# Side-chain preferences of a nanobody against an ABM domain-containing protein

The binder covers a mostly helical surface on an ABM domain-containing protein from unclassified Actinomycetota. Helical stretches that lie far apart in sequence, together with an adjoining loop, present a mixture of nonpolar and charged side chains.

Target sequence: MPYVLIQHNVAKYAAFEPVFTGDEERRRRLGSKGGKLFRNVADPNNLFALFEWDTVENARKFAESYELREAVQWASDSMPPRATVVDVIMDTDA

Starting nanobody (VHH) sequence: QVQLVESGGGLVQPGGSLRLSCAASGFTDYIIQMAWFRQAPGKEREGVSWLNSKTGSTTYVDSVKDRFTISRHNANNTVYLQMNMLKPEDTAIYYCAALAKVPEDGLPPLKTYWGQGTQVTVSS

This is the structural model for those sequences.
């Protein structure tokens, strides 16, 4: 089961939130099964998103899309986002 | 489509004030956030302030907080940036921008729209 992990820095979270919520329908239609948005507790402008995806092929298309890059640029710092397609190799109870 | 036209730029002394205006036209009902960006010579364009079109909430980068105010008229498609206590480092081309969820075939993507920019120069 593939996931897309996205790391990026934002100028302000409140400017980013409408980008995240506004892209929900597109992510779902492209194959997302949902996800979580995380904040680095040591740097509140450092965000991580983890989305479950239906297939590796669709996950790669999303991760490489022009639309993802444009949407995150709106509230981003000058650094580009990093989007990586990952797979689960181990689950743990601890 | 969304079209944005900025005005109100100019030359001002340090400590002075300017008010920028941005008139939006076209599919403005699809706008979810309005913003001001700026680009100083030799630098990358950076966000300055954002206005959530649905909630009215405002957000500012730290360098302009308490000096700049983003606002809009309730009944029109005009967004303002009131800039007070201007400093030489505020010198830049200021761009009005909109984030919109515009209907398209298949997927309604988020799109960004940009004005042409208005020059603000803070010099003694």

All structures and binding effects come from computed models of the complex, not from measurement. Residues are numbered sequentially along each chain, without an antibody numbering scheme. Mutations are always in the binder. Each candidate is compared with the template, the best design so far, and its mutations are carried forward only if it becomes the new template.

## 1. Q33H, W50F and L99M

Binder Q33 in CDR1 hydrogen-bonds to the backbone of target A15. Both Q33 and W50 in CDR2 lie against target A15 and W74, while L99 in CDR3 meets target V19 and W74. With Q33H, W50F and L99M, the predicted association deteriorates sharply. The binder has no reliable placement, so the loss cannot be traced to one mutation.

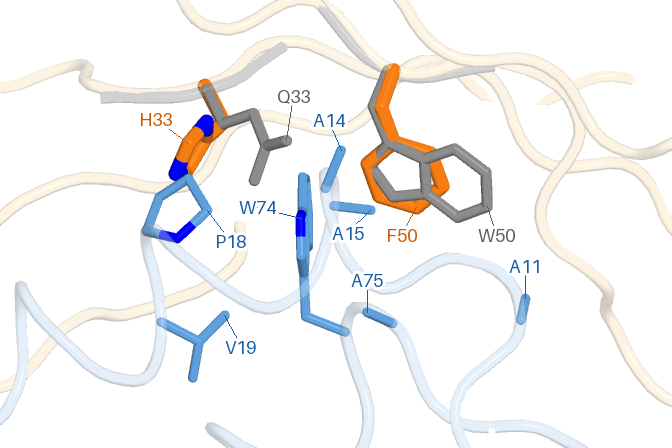
W50F and Q33H overlaid on the template pose near target A15 and W74, with old side chains gray, new ones orange and target residues blue. Throughout, dashed lines are the polar contacts of just the one model drawn; the text goes by what most predictions agree on, which may be fewer bonds.

## 2. K101L and P108R

In CDR3, K101 grazes target G22 and P108 grazes target R29. Applied to the template, K101L and P108R are predicted to favor binding, and this candidate becomes the template.

L101 remains marginal, but R108 lies along target E25 and R29, and binder T112 gains a hydrogen bond to target W74. The added contact may outweigh repulsion between the two arginines, although neither mutation is tested alone.

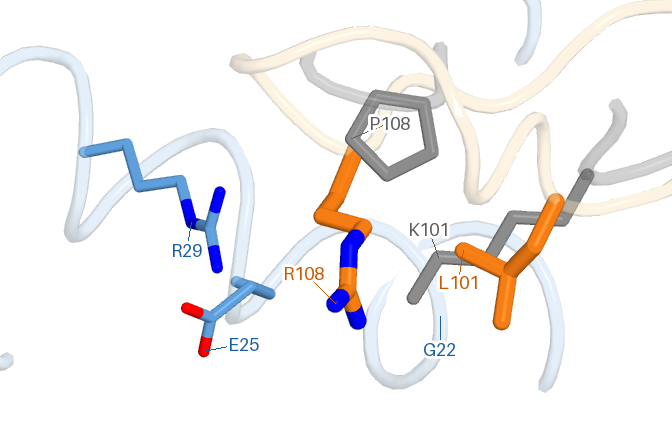
P108R and K101L with target G22, E25 and R29.

## 3. W50L and K111R

Binder W50 contacts target K12, A15 and W74 and hydrogen-bonds to the W74 backbone, whereas K111 in CDR3 only brushes target E70. The computed result for W50L with K111R is a large loss in affinity. No dependable pose emerges. Leucine lacks both the broad indole ring and its NH donor, which may contribute.

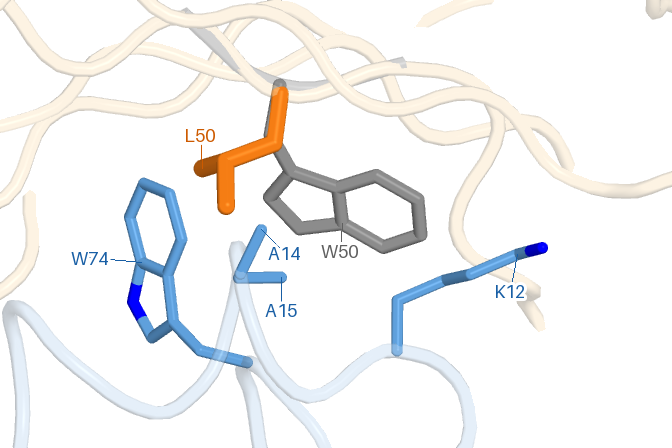
W50L overlaid on the template pose near target K12, A15 and W74.

## 4. I32V and L107R

I32 in CDR1 rests on target P18, and L107 in CDR3 on target R29 and L30. With I32V and L107R, the modelled association weakens.

V32 scarcely reaches P18, and R107 finds no stable partner. Binder R108 also loses its packing, and T112 its hydrogen bond to target W74. Another positive charge near target R29 may displace CDR3, though the shorter valine could also matter.

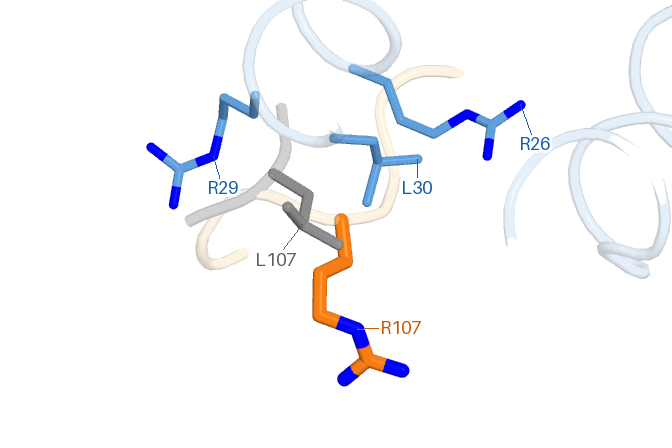
L107R with target R26, R29 and L30.

## 5. I32D, A97S and L107P

Binder I32 contacts target P18, A97 at the base of CDR3 contacts target W74, and L107 contacts target R29 and L30. Together, I32D, A97S and L107P are predicted to disfavor binding strongly. The complex is poorly defined. Polar groups at nonpolar contacts and a proline constraint on the loop are both plausible causes.

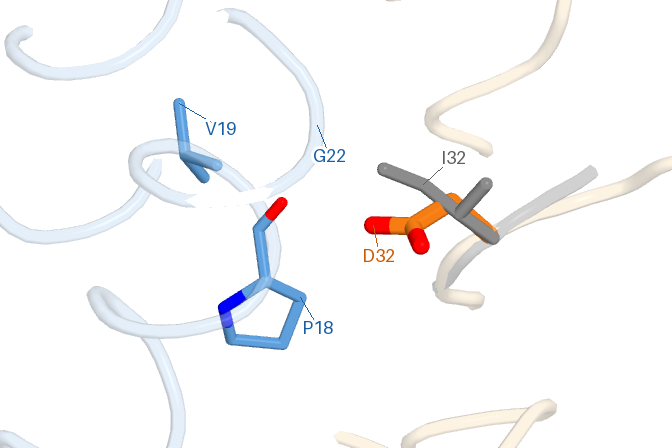
I32D overlaid on the template pose near target P18, V19 and G22.

## 6. W50K and T112N

Binder W50 and T112 both lie against target W74 and hydrogen-bond to it, and T112 also bonds to target E70. The expected effect of W50K with T112N is a large drop in affinity. The model settles on no clear binding mode, perhaps because both replacements make the surroundings of W74 more polar.

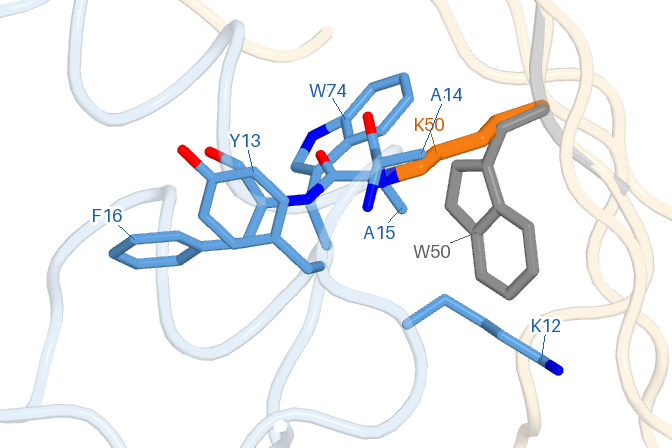
W50K overlaid on the template pose near target K12, A15 and W74.

## 7. L101N and R108M

Binder L101 skims target G22, while R108 runs along target E25 and R29. With L101N and R108M, the predicted association declines.

N101 stays peripheral, and M108 only grazes target R26 and R29. Removing the like charge apparently fails to compensate for lost packing, though a cost from asparagine cannot be excluded.

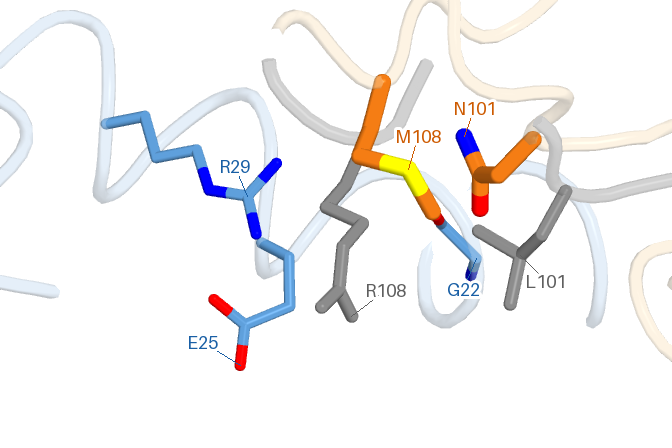
R108M and L101N with target G22, E25 and R29.

## 8. Q33K and R108Y

Binder Q33 bonds to the target A15 backbone and sits against A15, P18 and W74, while R108 contacts target E25 and R29. Applied to the template, Q33K and R108Y strongly disfavor modelled binding. No trustworthy pose results. Lysine may be a poor substitute for a neutral amide in such nonpolar surroundings, but tyrosine may share the blame.

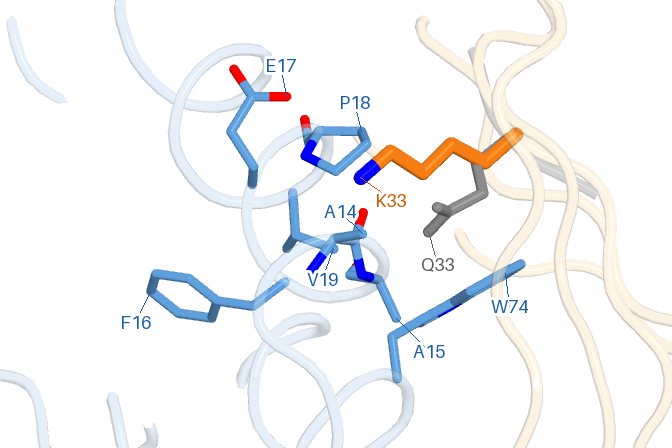
Q33K overlaid on the template pose near target A15, P18 and W74.

## 9. S57L and T112I

S57 in CDR2 has no persistent target contact, whereas binder T112 hydrogen-bonds to target E70 and W74. The prediction for S57L with T112I is a gain in affinity, and both mutations enter the template.

I112 lies against target Q73 and W74, and L57 lightly touches target A14. Nonpolar packing may be worth more here than threonine's hydrogen bonds, although the two mutations are not separated.

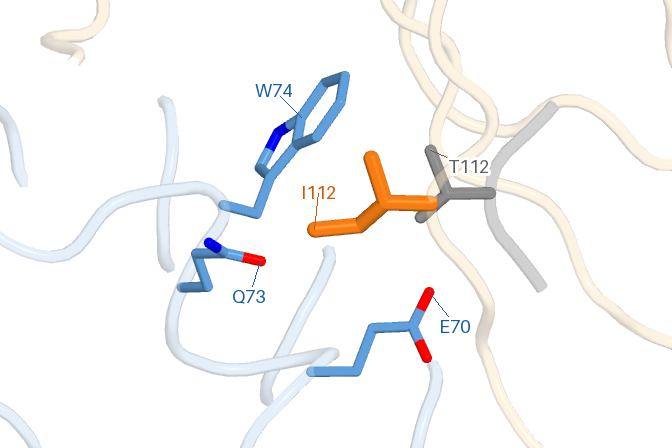
T112I with target E70, Q73 and W74.

## 10. W50G and L110I

Binder W50 covers target A15 and W74, and L110 in CDR3 fits against target V19, G22, D23 and A71. With W50G and L110I, the computed association deteriorates severely. The binder cannot be placed reliably. Glycine presumably leaves a cavity beside W74, which obscures any effect of the altered branching at position 110.

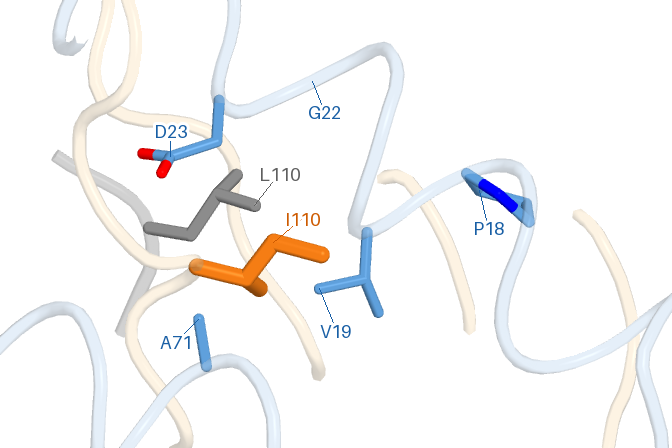
L110I overlaid on the template pose near target V19, G22, D23 and A71.

## 11. W50I, L110Y and K111H

Binder W50 adjoins target A15 and W74, L110 lies near target V19 and G22, and K111 brushes target E70. In combination, W50I, L110Y and K111H are predicted to disfavor binding heavily. The pose is unresolved. Isoleucine cannot supply the indole hydrogen bond, and tyrosine may be too bulky for the leucine site.

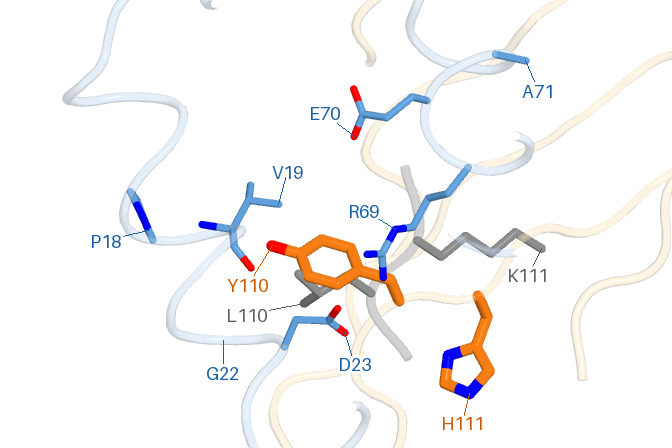
L110Y and K111H with target V19, G22, D23 and E70.

## 12. W50K and L110R

Binder W50 and L110 provide hydrophobic contact around target W74 and V19, respectively. The expected result of W50K with L110R is a large loss in affinity. No credible arrangement is found, possibly because both mutations put charges where nonpolar surfaces meet.

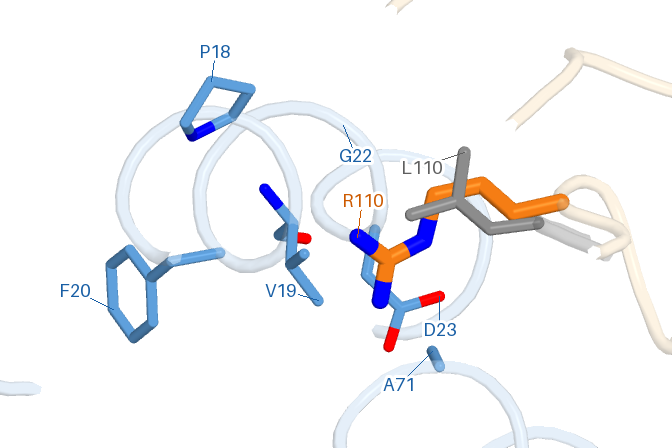
L110R overlaid on the template pose near target V19, G22 and D23.

## 13. Q33Y, W50F and R108Y

Binder Q33 contacts target P18 and W74, W50 bonds to the W74 backbone, and R108 sits near the like charge of target R29. With Q33Y, W50F and R108Y, the predicted association worsens greatly. The new contacts are uncertain. Phenylalanine keeps an aromatic ring but loses the donor, and Y33 may crowd W74.

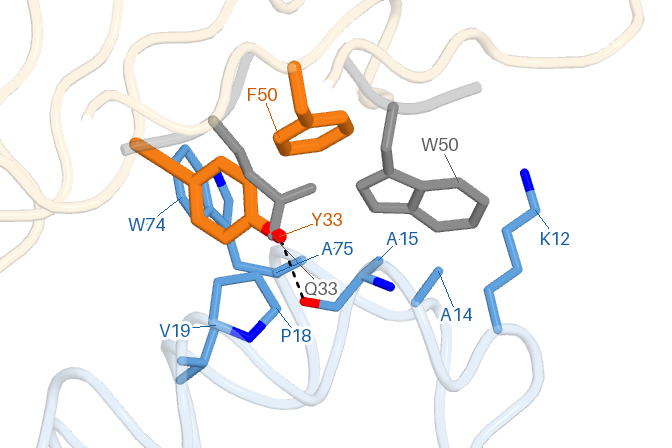
Q33Y and W50F with target A15, P18 and W74.

## 14. A35I and L101F

A35 in CDR1 abuts target W74, and binder L101 just reaches target G22. Applied to the template, A35I and L101F strongly disfavor computed binding.

F101 settles onto G22 and binder W50 reaches target K12, but I35 makes no lasting contact. Binder Q33 loses its packing against P18 and W74, and W50 its backbone hydrogen bond. This suggests that isoleucine takes up room that W74 needs, although F101 could also shift the pose.

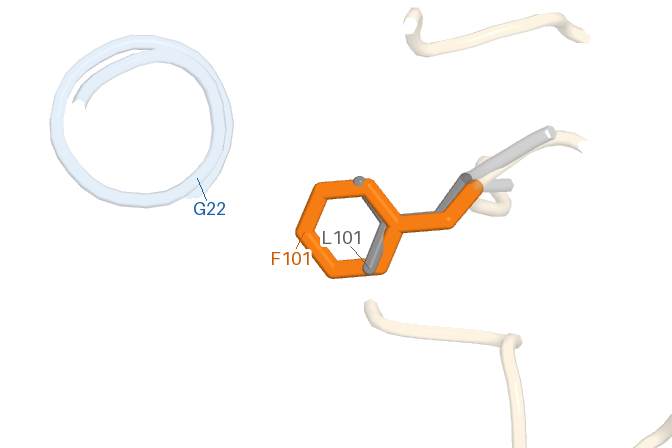
L101F with target G22.

## 15. M34I, L107I and P109V

M34 in CDR1 grazes target W74, while in CDR3 L107 contacts target L30 and P109 contacts target E67. The modelled effect of M34I, L107I and P109V is a gain in affinity, making this candidate the template.

I34 remains marginal, V109 has no stable partner, and binder T59 leaves target A14. However, I107 lies against target E25 and R29, and binder L101 closes onto target G22. Backbone hydrogen bonds form from binder D105 to R29 and from binder R108 to E25. CDR3 appears better seated, perhaps helped by removal of the proline.

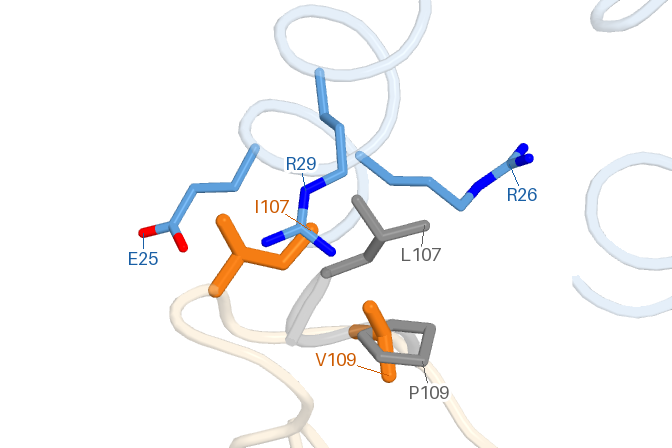
L107I and P109V near target E25, R26 and R29, with the previous binder overlaid on the new pose.

## 16. A98Y, L99V and D105N

In CDR3, A98 skims target W74, L99 rests against it, and D105 makes a backbone hydrogen bond to target R29. With A98Y, L99V and D105N, the predicted association weakens.

Each new residue keeps its predecessor's contact, and binder I32, Q33 and W50 gain packing on target P18, A15 and A75, respectively. The contacts do not explain the loss.

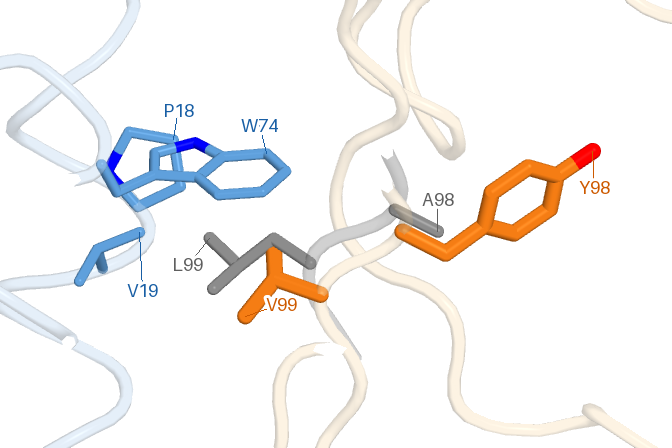
L99V and A98Y with target P18, V19 and W74.

## 17. L99M and D105E

Binder L99 touches target W74, and D105 bonds through its backbone to target R29. On this template, L99M and D105E are predicted to disfavor binding. Both contacts persist, and M99 also reaches target V19. The cause is unclear, although longer, more flexible side chains may cost more to order.

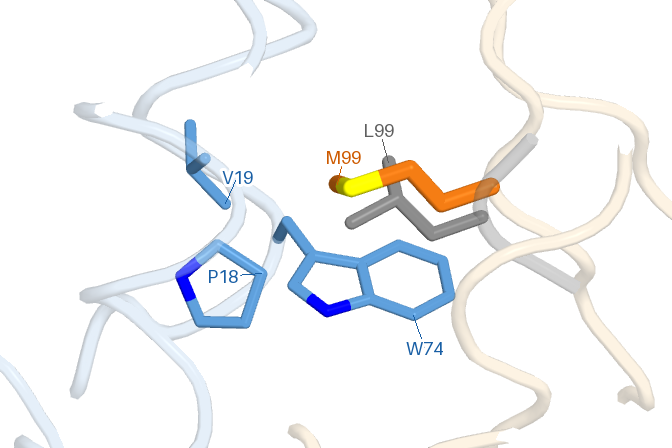
L99M with target P18, V19 and W74.

## 18. L99I and L110R

Binder L99 adjoins target W74, and L110 covers target V19, G22 and D23. The computed outcome of L99I with L110R is a large loss in affinity.

I99 contacts V19 and W74. R110 forms a salt bridge with D23 and a hydrogen bond to the V19 backbone, but approaches target R26. Binder Q33 and W50 lose packing on target P18 and A11, respectively. Burying a charge near another arginine may cost more than the new polar bonds return.

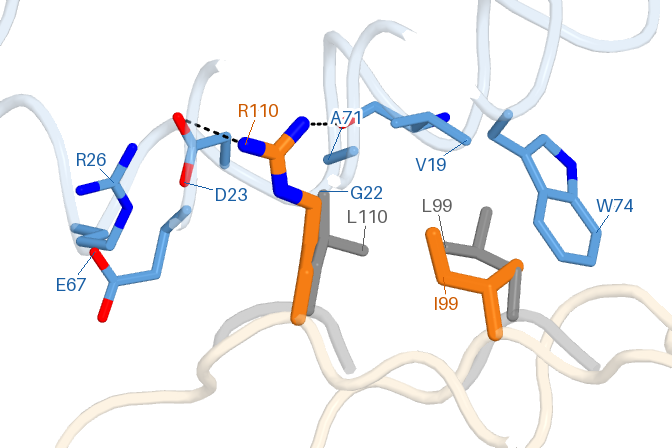
L110R and L99I with target V19, D23, R26 and W74.

## 19. W50L and I112R

Binder W50 spans target A11, A15 and W74 and bonds to the W74 backbone, while I112 also flanks W74. With W50L and I112R, the modelled association deteriorates sharply.

R112 still meets W74, but L50 retains only A15. Binder Q33 loses its hydrogen bond and its contact with target P18, and T59 leaves target K12. The pocket around W74 probably loosens, in keeping with the other candidates lacking W50.

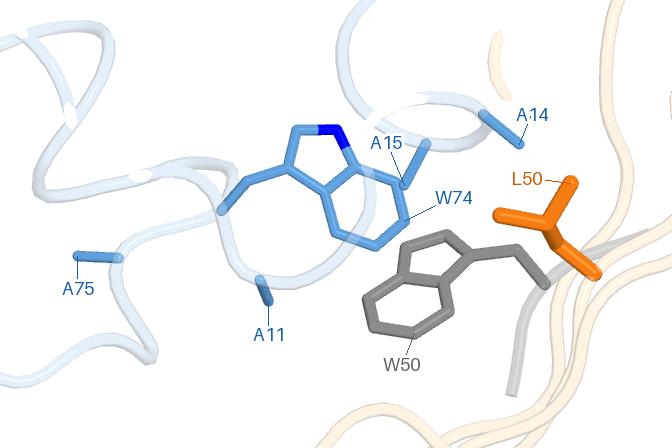
W50L with target A11, A15 and W74.

## Final design and interface preferences

The best design is candidate 15, which carries M34I, S57L, K101L, L107I, P108R, P109V and T112I. It is predicted to bind far better than the starting nanobody, with a confidently modelled interface.

Final sequence: QVQLVESGGGLVQPGGSLRLSCAASGFTDYIIQIAWFRQAPGKEREGVSWLNSKTGLTTYVDSVKDRFTISRHNANNTVYLQMNMLKPEDTAIYYCAALALVPEDGIRVLKIYWGQGTQVTVSS

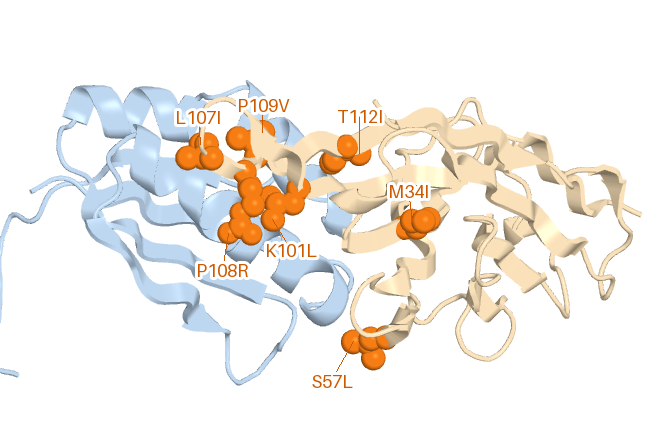
The final complex, with the target pale blue, the binder pale orange and side chains that differ from the start shown as orange spheres.

The predictions favor a largely nonpolar pocket around target W74, formed by binder Q33, A35, F37, W50, A97, L99 and I112. Tryptophan at 50 and glutamine at 33 combine packing with hydrogen bonds to the target backbone. Alanines at 35 and 97 appear to leave room for the ring, while leucine at 99 and isoleucine at 112 flank it.

Along the neighboring helix, the models favor aliphatic CDR3 side chains: L110 against target V19, G22 and D23, L101 against G22, and I107 against E25 and R29. Charges are accommodated at the edges, where binder R108 pairs with target E25 and framework D62 with target K12, and where the binder D105 backbone bonds to R29.

Because every candidate combines mutations, preferences at single positions remain inferences. The predictions argue against replacing W50, Q33, L99 or L110, enlarging A35, or introducing charge at positions 32, 107 or 112. They favor preserving the fit around target W74 while refining how CDR3 sits on the helix.